The target is a SnoaL-like polyketide cyclase from Halomonas: MHSENSSFDLYHPGATVNIPGGDSINGHGDIDRFCLGYLASFPDADFRVEHLIINRDPGQPVRLAMRWTMRATHGGWGHFGAPTGAPFYIMGLSHAHMVDGRVTQEWITVDEVAVWKQLLAHEVARDA

The starting binder is a nanobody, numbered sequentially along its chain: QVQLQESGGGLVQAGGSLRLSCAASGTPISNRPMGWYRQAPGKERELVASITIDDFTNYADSVKGRFTISRDNAKNTVYLQMNSLKPEDTAVYYCAVLRFFSFLGRGLVAYWGQGTQVTVSS

A model of the two together, with the target as the first chain:
């Protein structure tokens, strides 16, 4: 949910985001639904951009490469199923193109192996 | 630790000008979208101006042509030049670091400044 009066909309309305699993999504509605899958799983998420490289070549969109992290608790139903209470720390990488101040294209890699490892480790510790 | 400190507010007559400054520490502003918000008494905080990491600027309709956002990356400082001020511009003005990463938080504020009062008299 966002407020029209307080929103900064980073994505171009026609933006394409290439998400984990080789899929792509397009436009604000699809992007919001994808993000909600993560936000629903991790309602306490603390997302941070840890390192950003910016390429400002003439005649091309601004191109971004970033490493980001997210710390959260698996506290809700969403992309990762039934909440387990597991603390998560995950890392990801993104490339993005910007035109006129908005992201037009993004490629996102999420370390989902780390998510499943942490979930499974938490399940083993709980059953012990 | 990200800290934002606004300065340059005050009392000014209608038609006058002010320049607000926002000194940032704990993060390079060149890597972050930045914004200025304002909150008038009894109203919700609203975005006034923003500047992206590729230096594209956006303005609320009520201030277009009168306000200019800019930044000096070497001083790690964001500015808001406010010209042709009107009584309806009276508000507390806040500097903000906007969340860049669109995956989980489109356009939301990551960090707020303390605010500086701007009062425009008739």
């Amino acid at each position: 949910m966002h407020s029209e009066n307080s929103s900064f909309d980073l994505y171009h309305p026609g933006a394409t985001v290439n998400i984990p699993g080789g899929d792509s999504i397009n436009g604000h509605g699809d992007i919001d639904r994808f993000c909600l899958g993560y936000l629903a799983s991790f309602p306490d998420a603390d997302f941070r951009v840890e390192h950003l490289i910016i390429n400002r070549d003439p005649g091309q969109p601004v191109r971004l490469a970033m490493r980001w992290t997210m710390r959260a608790t698996h506290g809700g139903w969403g992309h990762f199923g039934a909440p387990t209470g597991a603390p998560f720390y995950i890392m990801g990488l993104s490339h993005a193109h910007m035109v006129d101040g908005r992201v037009t294209q993004e490629w996102i890699t999420v370390d989902e192996v780390a998510v499943w490892k942490q979930l499974l480790a938490h399940e083993v510790a709980r059953d012990a | 630790q990200v800290q934002l400190q606004e300065s340059g507010g005050g009392l000014v007559q209608a038609g006058g000008s002010l320049r607000l400054s926002c000194a940032a520490s704990g993060t390079p502003i060149s890597n972050r979208p930045m914004g200025w918000y304002r909150q008038a008494p009894g109203k919700e905080r609203e975005l006034v101006a923003s500047i992206t990491i590729d230096d594209f600027t956006n303005y609320a309709d009520s201030v277009k042509g009168r306000f200019t956002i800019s930044r000096d990356n070497a001083k790690n400082t964001v500015y808001l030049q406010m010209n042709s001020l009107k009584p309806e511009d009276t508000a507390v003005y806040y500097c903000a670091v906007l969340r860049f990463f669109s995956f989980l938080g489109r356009g939301l504020v990551a960090y707020w400044g303390q605010g500086t009062q701007v009062t425009v008299s008739s």

All structures and binding outcomes here are computer predictions rather than measurements.

With N31Y in CDR1, the variant is predicted to outperform the starting design as a binder. The starting nanobody cannot be placed reliably on the target, whereas the new tyrosine rests against target strand residues V49 and L52. An aromatic ring plausibly covers this hydrophobic patch better than a small, polar asparagine. The variant becomes the parent, the design on which further substitutions are made.

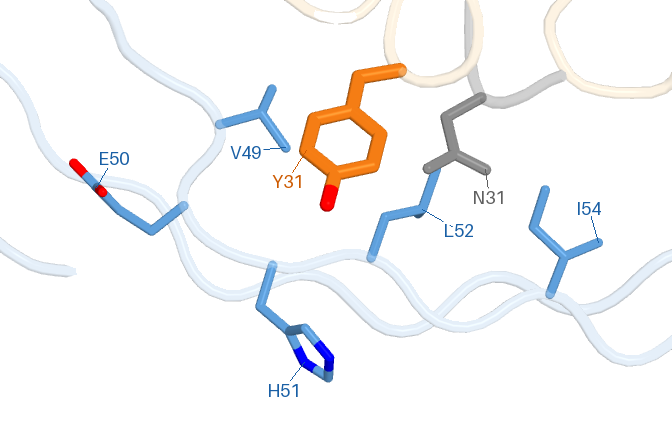
N31Y beside target V49, H51 and L52, with the old side chain gray, the new one orange and target residues blue. Dashes in these pictures mark polar contacts in a single prediction; the text follows the consensus of the predictions, so the two can differ.

In the modelled complex, the CDR3 variant G105D binds about as favorably as the parent. Glycine only grazes target C35, while aspartate lies against target F47. Binder R32 gains a hydrogen bond to that residue's backbone, but binder L47 and N58 leave target F8. Gains and losses appear to cancel, and the glycine stays.

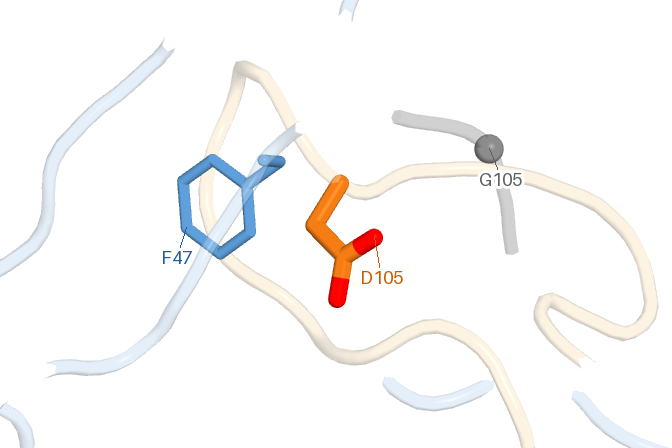
G105D near target F47, with the old binder laid onto the new pose.

Judged against the parent, G105M confers diminished predicted binding. Despite its length, methionine merely brushes target Y11, D32, C35 and L39, while binder F103 loses target F47 and binder R106 loses target Y11. The added bulk seems to unsettle its neighbors without finding a pocket of its own.

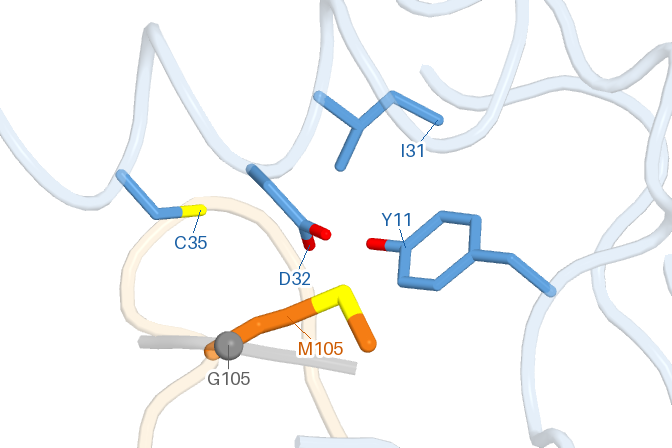
G105M with target Y11, I31, D32 and C35.

For F101S in CDR3, the prediction is that binding goes down. Phenylalanine sits against target strand residues M66, S94 and E106; serine gives these up and only skims target L10 and Y11. A small hydroxyl side chain probably cannot replace the broad surface that the ring buries.

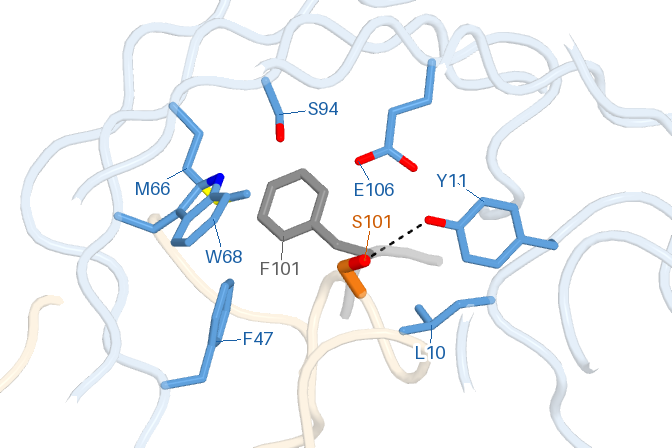
F101S with target L10, Y11, M66, S94 and E106.

Calculations indicate that N58R in CDR2 favors complex formation. Asparagine contacts only target F8. Arginine keeps that contact, lies along target R102 and hydrogen-bonds to the backbone of target D100 and G101. Its reach and hydrogen-bond donors apparently outweigh the repulsion expected from target R102. N31Y+N58R becomes the parent.

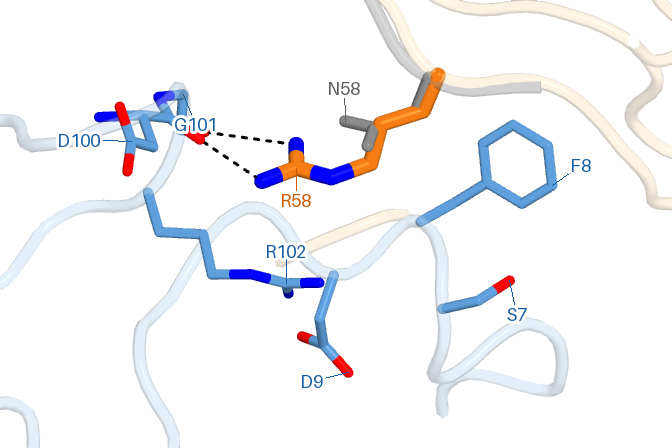
N58R with target F8, D100, G101 and R102.

On this parent, G105D pushes predicted binding downward. Aspartate again meets target F47, but now nothing is gained elsewhere. Binder S102 loses its backbone hydrogen bond to target Y11, and binder A60 and F101 part from target F8 and S94, respectively. The cost of a substitution thus appears to depend on the surrounding sequence.

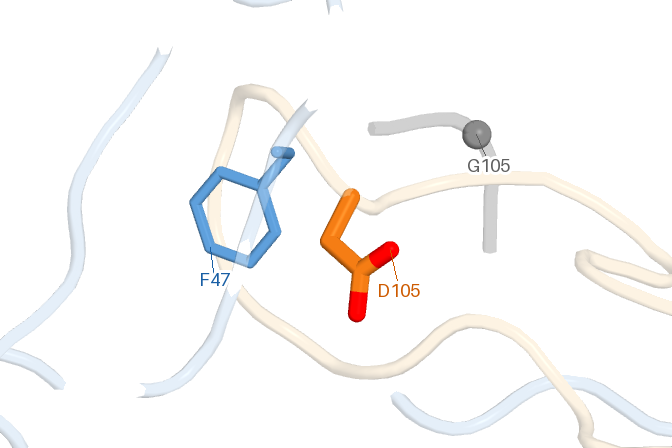
G105D and target F47, with the old binder superimposed on the new pose.

With G26I in CDR1, the variant is expected to match the parent. Glycine and isoleucine alike make only glancing contact with target R48, so the added hydrophobic group seems to find little to bury. The substitution is not carried forward.

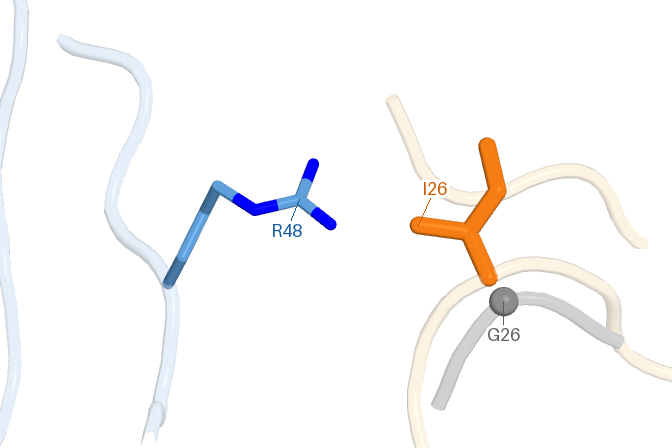
G26I beside target R48.

In the computed complex, the CDR3 variant S102P binds less favorably than the parent. Serine fits against target Y11, V17 and I31, and its backbone hydrogen-bonds to target Y11 and E106. Proline touches target Y11, E106 and I108 but makes no such bonds, and binder F101 also loses its backbone bond to target Y11. Proline's missing amide hydrogen and constrained backbone are likely causes.

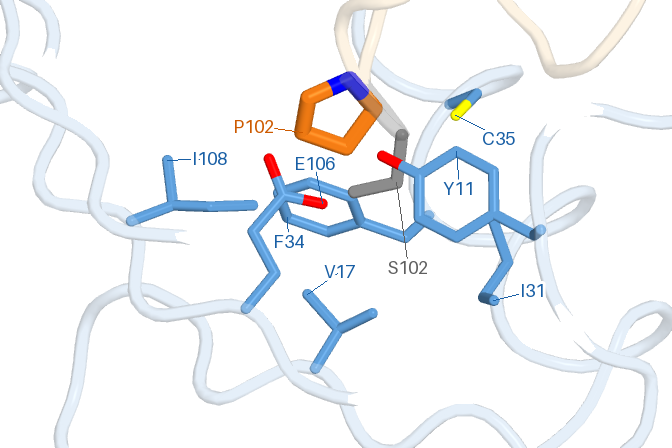
S102P among target Y11, V17, I31, E106 and I108.

Relative to the parent, G107Y in CDR3 confers weaker predicted binding. Glycine scarcely reaches target L10, whereas tyrosine lies across target F8, D9, L10 and G101, with hydrogen bonds to the F8 and G101 backbones. However, the nanobody shifts, and binder Y31 trades target V49 and H51 for I54. The local gains may not repay the disturbance to the wider interface.

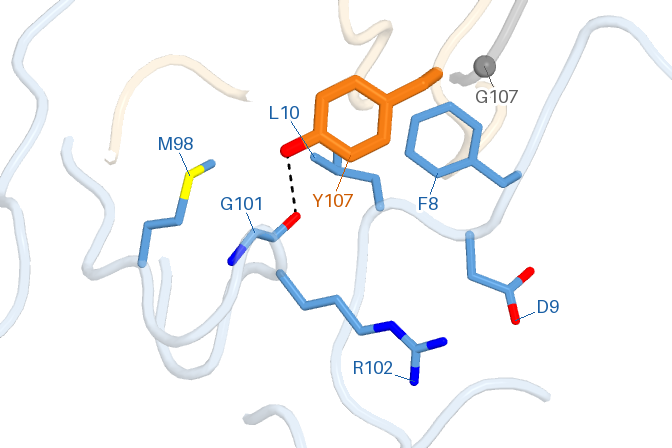
G107Y with target F8, D9, L10 and G101, the old binder overlaid on the new pose.

For F103W in CDR3, the computed verdict is that binding falls sharply. Phenylalanine nestles among target F34, Y38, F47, W68, M70 and I108, a largely aromatic pocket. Tryptophan retains Y38, W68 and I108 and adds C35, but loses the rest as the pose moves, and binder Y31 comes away from target V49 and H51. The pocket appears too tight for the larger ring system.

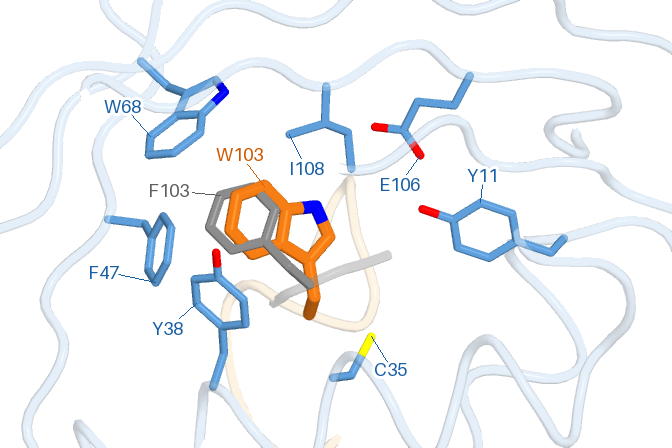
F103W with target C35, Y38, F47, W68 and I108.

The calculations suggest that S102I disfavors complex formation. Isoleucine extends serine's packing to target helix residues F34 and C35, yet the backbone hydrogen bonds to target Y11 and E106 disappear, as does the bond from binder F101 to target Y11. Together with the proline result, this suggests that polar bonding matters more here than extra hydrophobic surface.

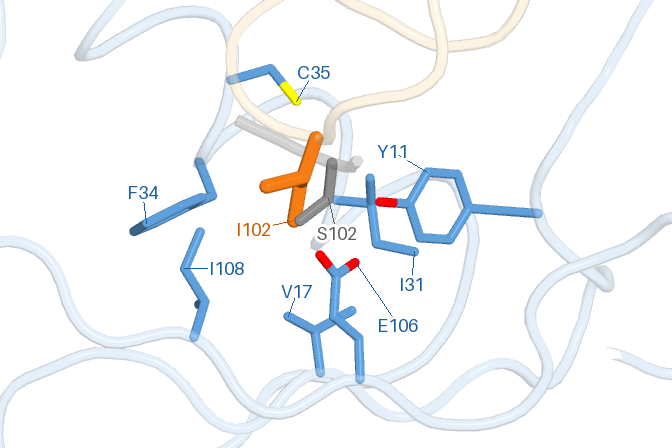
S102I among target Y11, V17, I31, F34, C35 and E106.

A110Q in CDR3 moves predicted binding upward. Alanine has no lasting contact with the target, while the longer glutamine hydrogen-bonds to the backbone of target F47. Binder R32 and F101 also settle against target F47, and binder F100 against target M66. Binder F103 leaves target F47, and binder F101 loses its bond to target Y11 and its contact with target E106, but the exchange appears favorable. N31Y+N58R+A110Q becomes the parent.

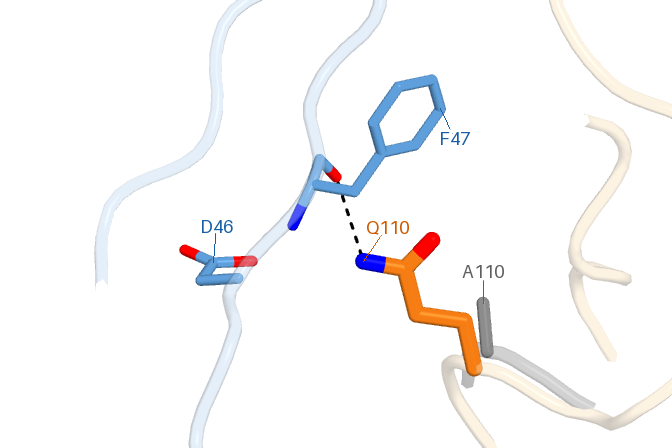
A110Q beside target D46 and F47.

If L108W is introduced in CDR3, the variant is predicted to bind about as well as the parent. Leucine hardly meets target M1, whereas tryptophan leans on target helix residues C35 and L39. The contacts do not explain why this added packing brings no benefit. Leucine is retained.

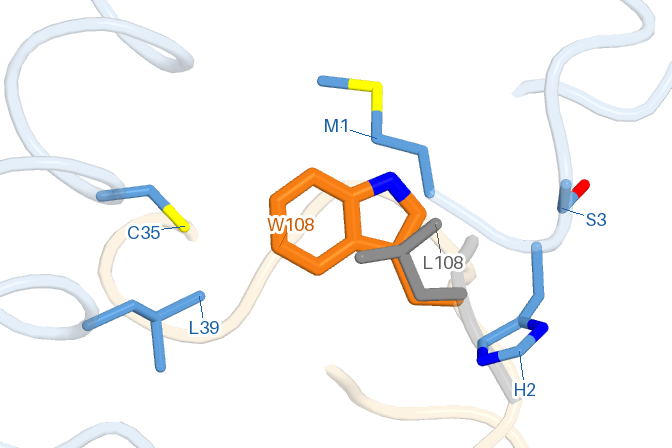
L108W with target M1, C35 and L39.

As modelled, the R58S variant binds less favorably than the parent. Here arginine hydrogen-bonds to the backbone of target S7 and D100 and lies against target F8 and R102; serine keeps no steady contact. As with the original asparagine, a short polar side chain seems unable to span these target segments.

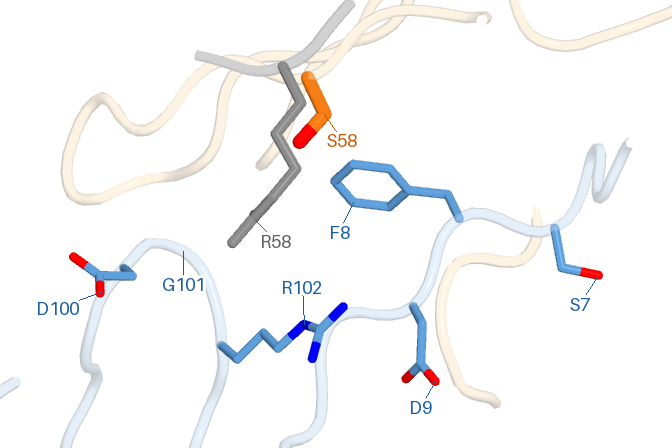
R58S with target S7, F8, D100 and R102.

Compared with the parent, D54N in CDR2 confers greatly diminished predicted binding. Asparagine preserves the packing against target V62 and M98, but the hydrogen bond to the target G101 backbone is lost, along with the salt bridge between binder D55 and target R56. Since aspartate and asparagine have nearly the same shape, the carboxylate's charge and ability to accept hydrogen bonds probably hold this loop in place.

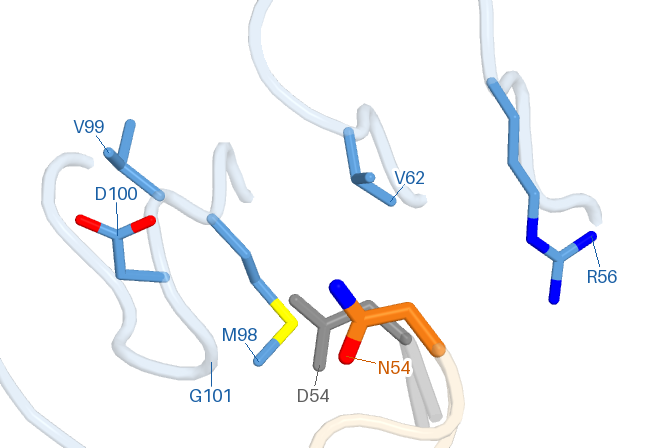
D54N with target R56, V62, M98 and G101.

The best design overall is N31Y+N58R+A110Q, which has a confidently modelled interface and is predicted to bind far better than the start: QVQLQESGGGLVQAGGSLRLSCAASGTPISYRPMGWYRQAPGKERELVASITIDDFTRYADSVKGRFTISRDNAKNTVYLQMNSLKPEDTAVYYCAVLRFFSFLGRGLVQYWGQGTQVTVSS

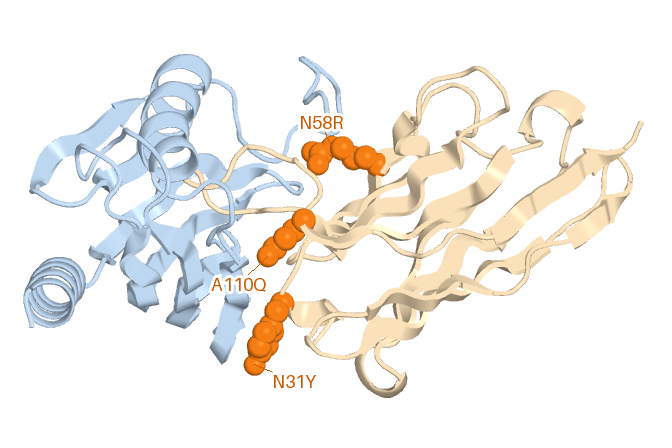
The whole final complex, with the target pale blue, the binder pale orange and the N31Y, N58R and A110Q side chains as orange spheres.

The predictions favor a binder that combines fitted aromatic rings with hydrogen bonds to the target's backbone. In CDR3, F101 rests on the target strands around M66 and W68, and F103 fills the pocket beside target F34 and Y38. Between them, small, polar S102 bonds to target Y11 and E106, while binder Q110 reaches the target F47 backbone. Binder R106, never varied, forms salt bridges with target D9 and D32. In CDR1, aromatic Y31 covers target V49, H51 and L52. CDR2 does best with a carboxylate at position 54 and a long hydrogen-bond donor, arginine, at 58.

The predictions argue most strongly against enlarging binder F103 or neutralizing binder D54. They also disfavor shrinking binder F101 or R58 to serine, placing proline or isoleucine at 102, and adding bulk at G105 or G107. Larger hydrophobic side chains at binder positions 26 and 108 bring no predicted gain.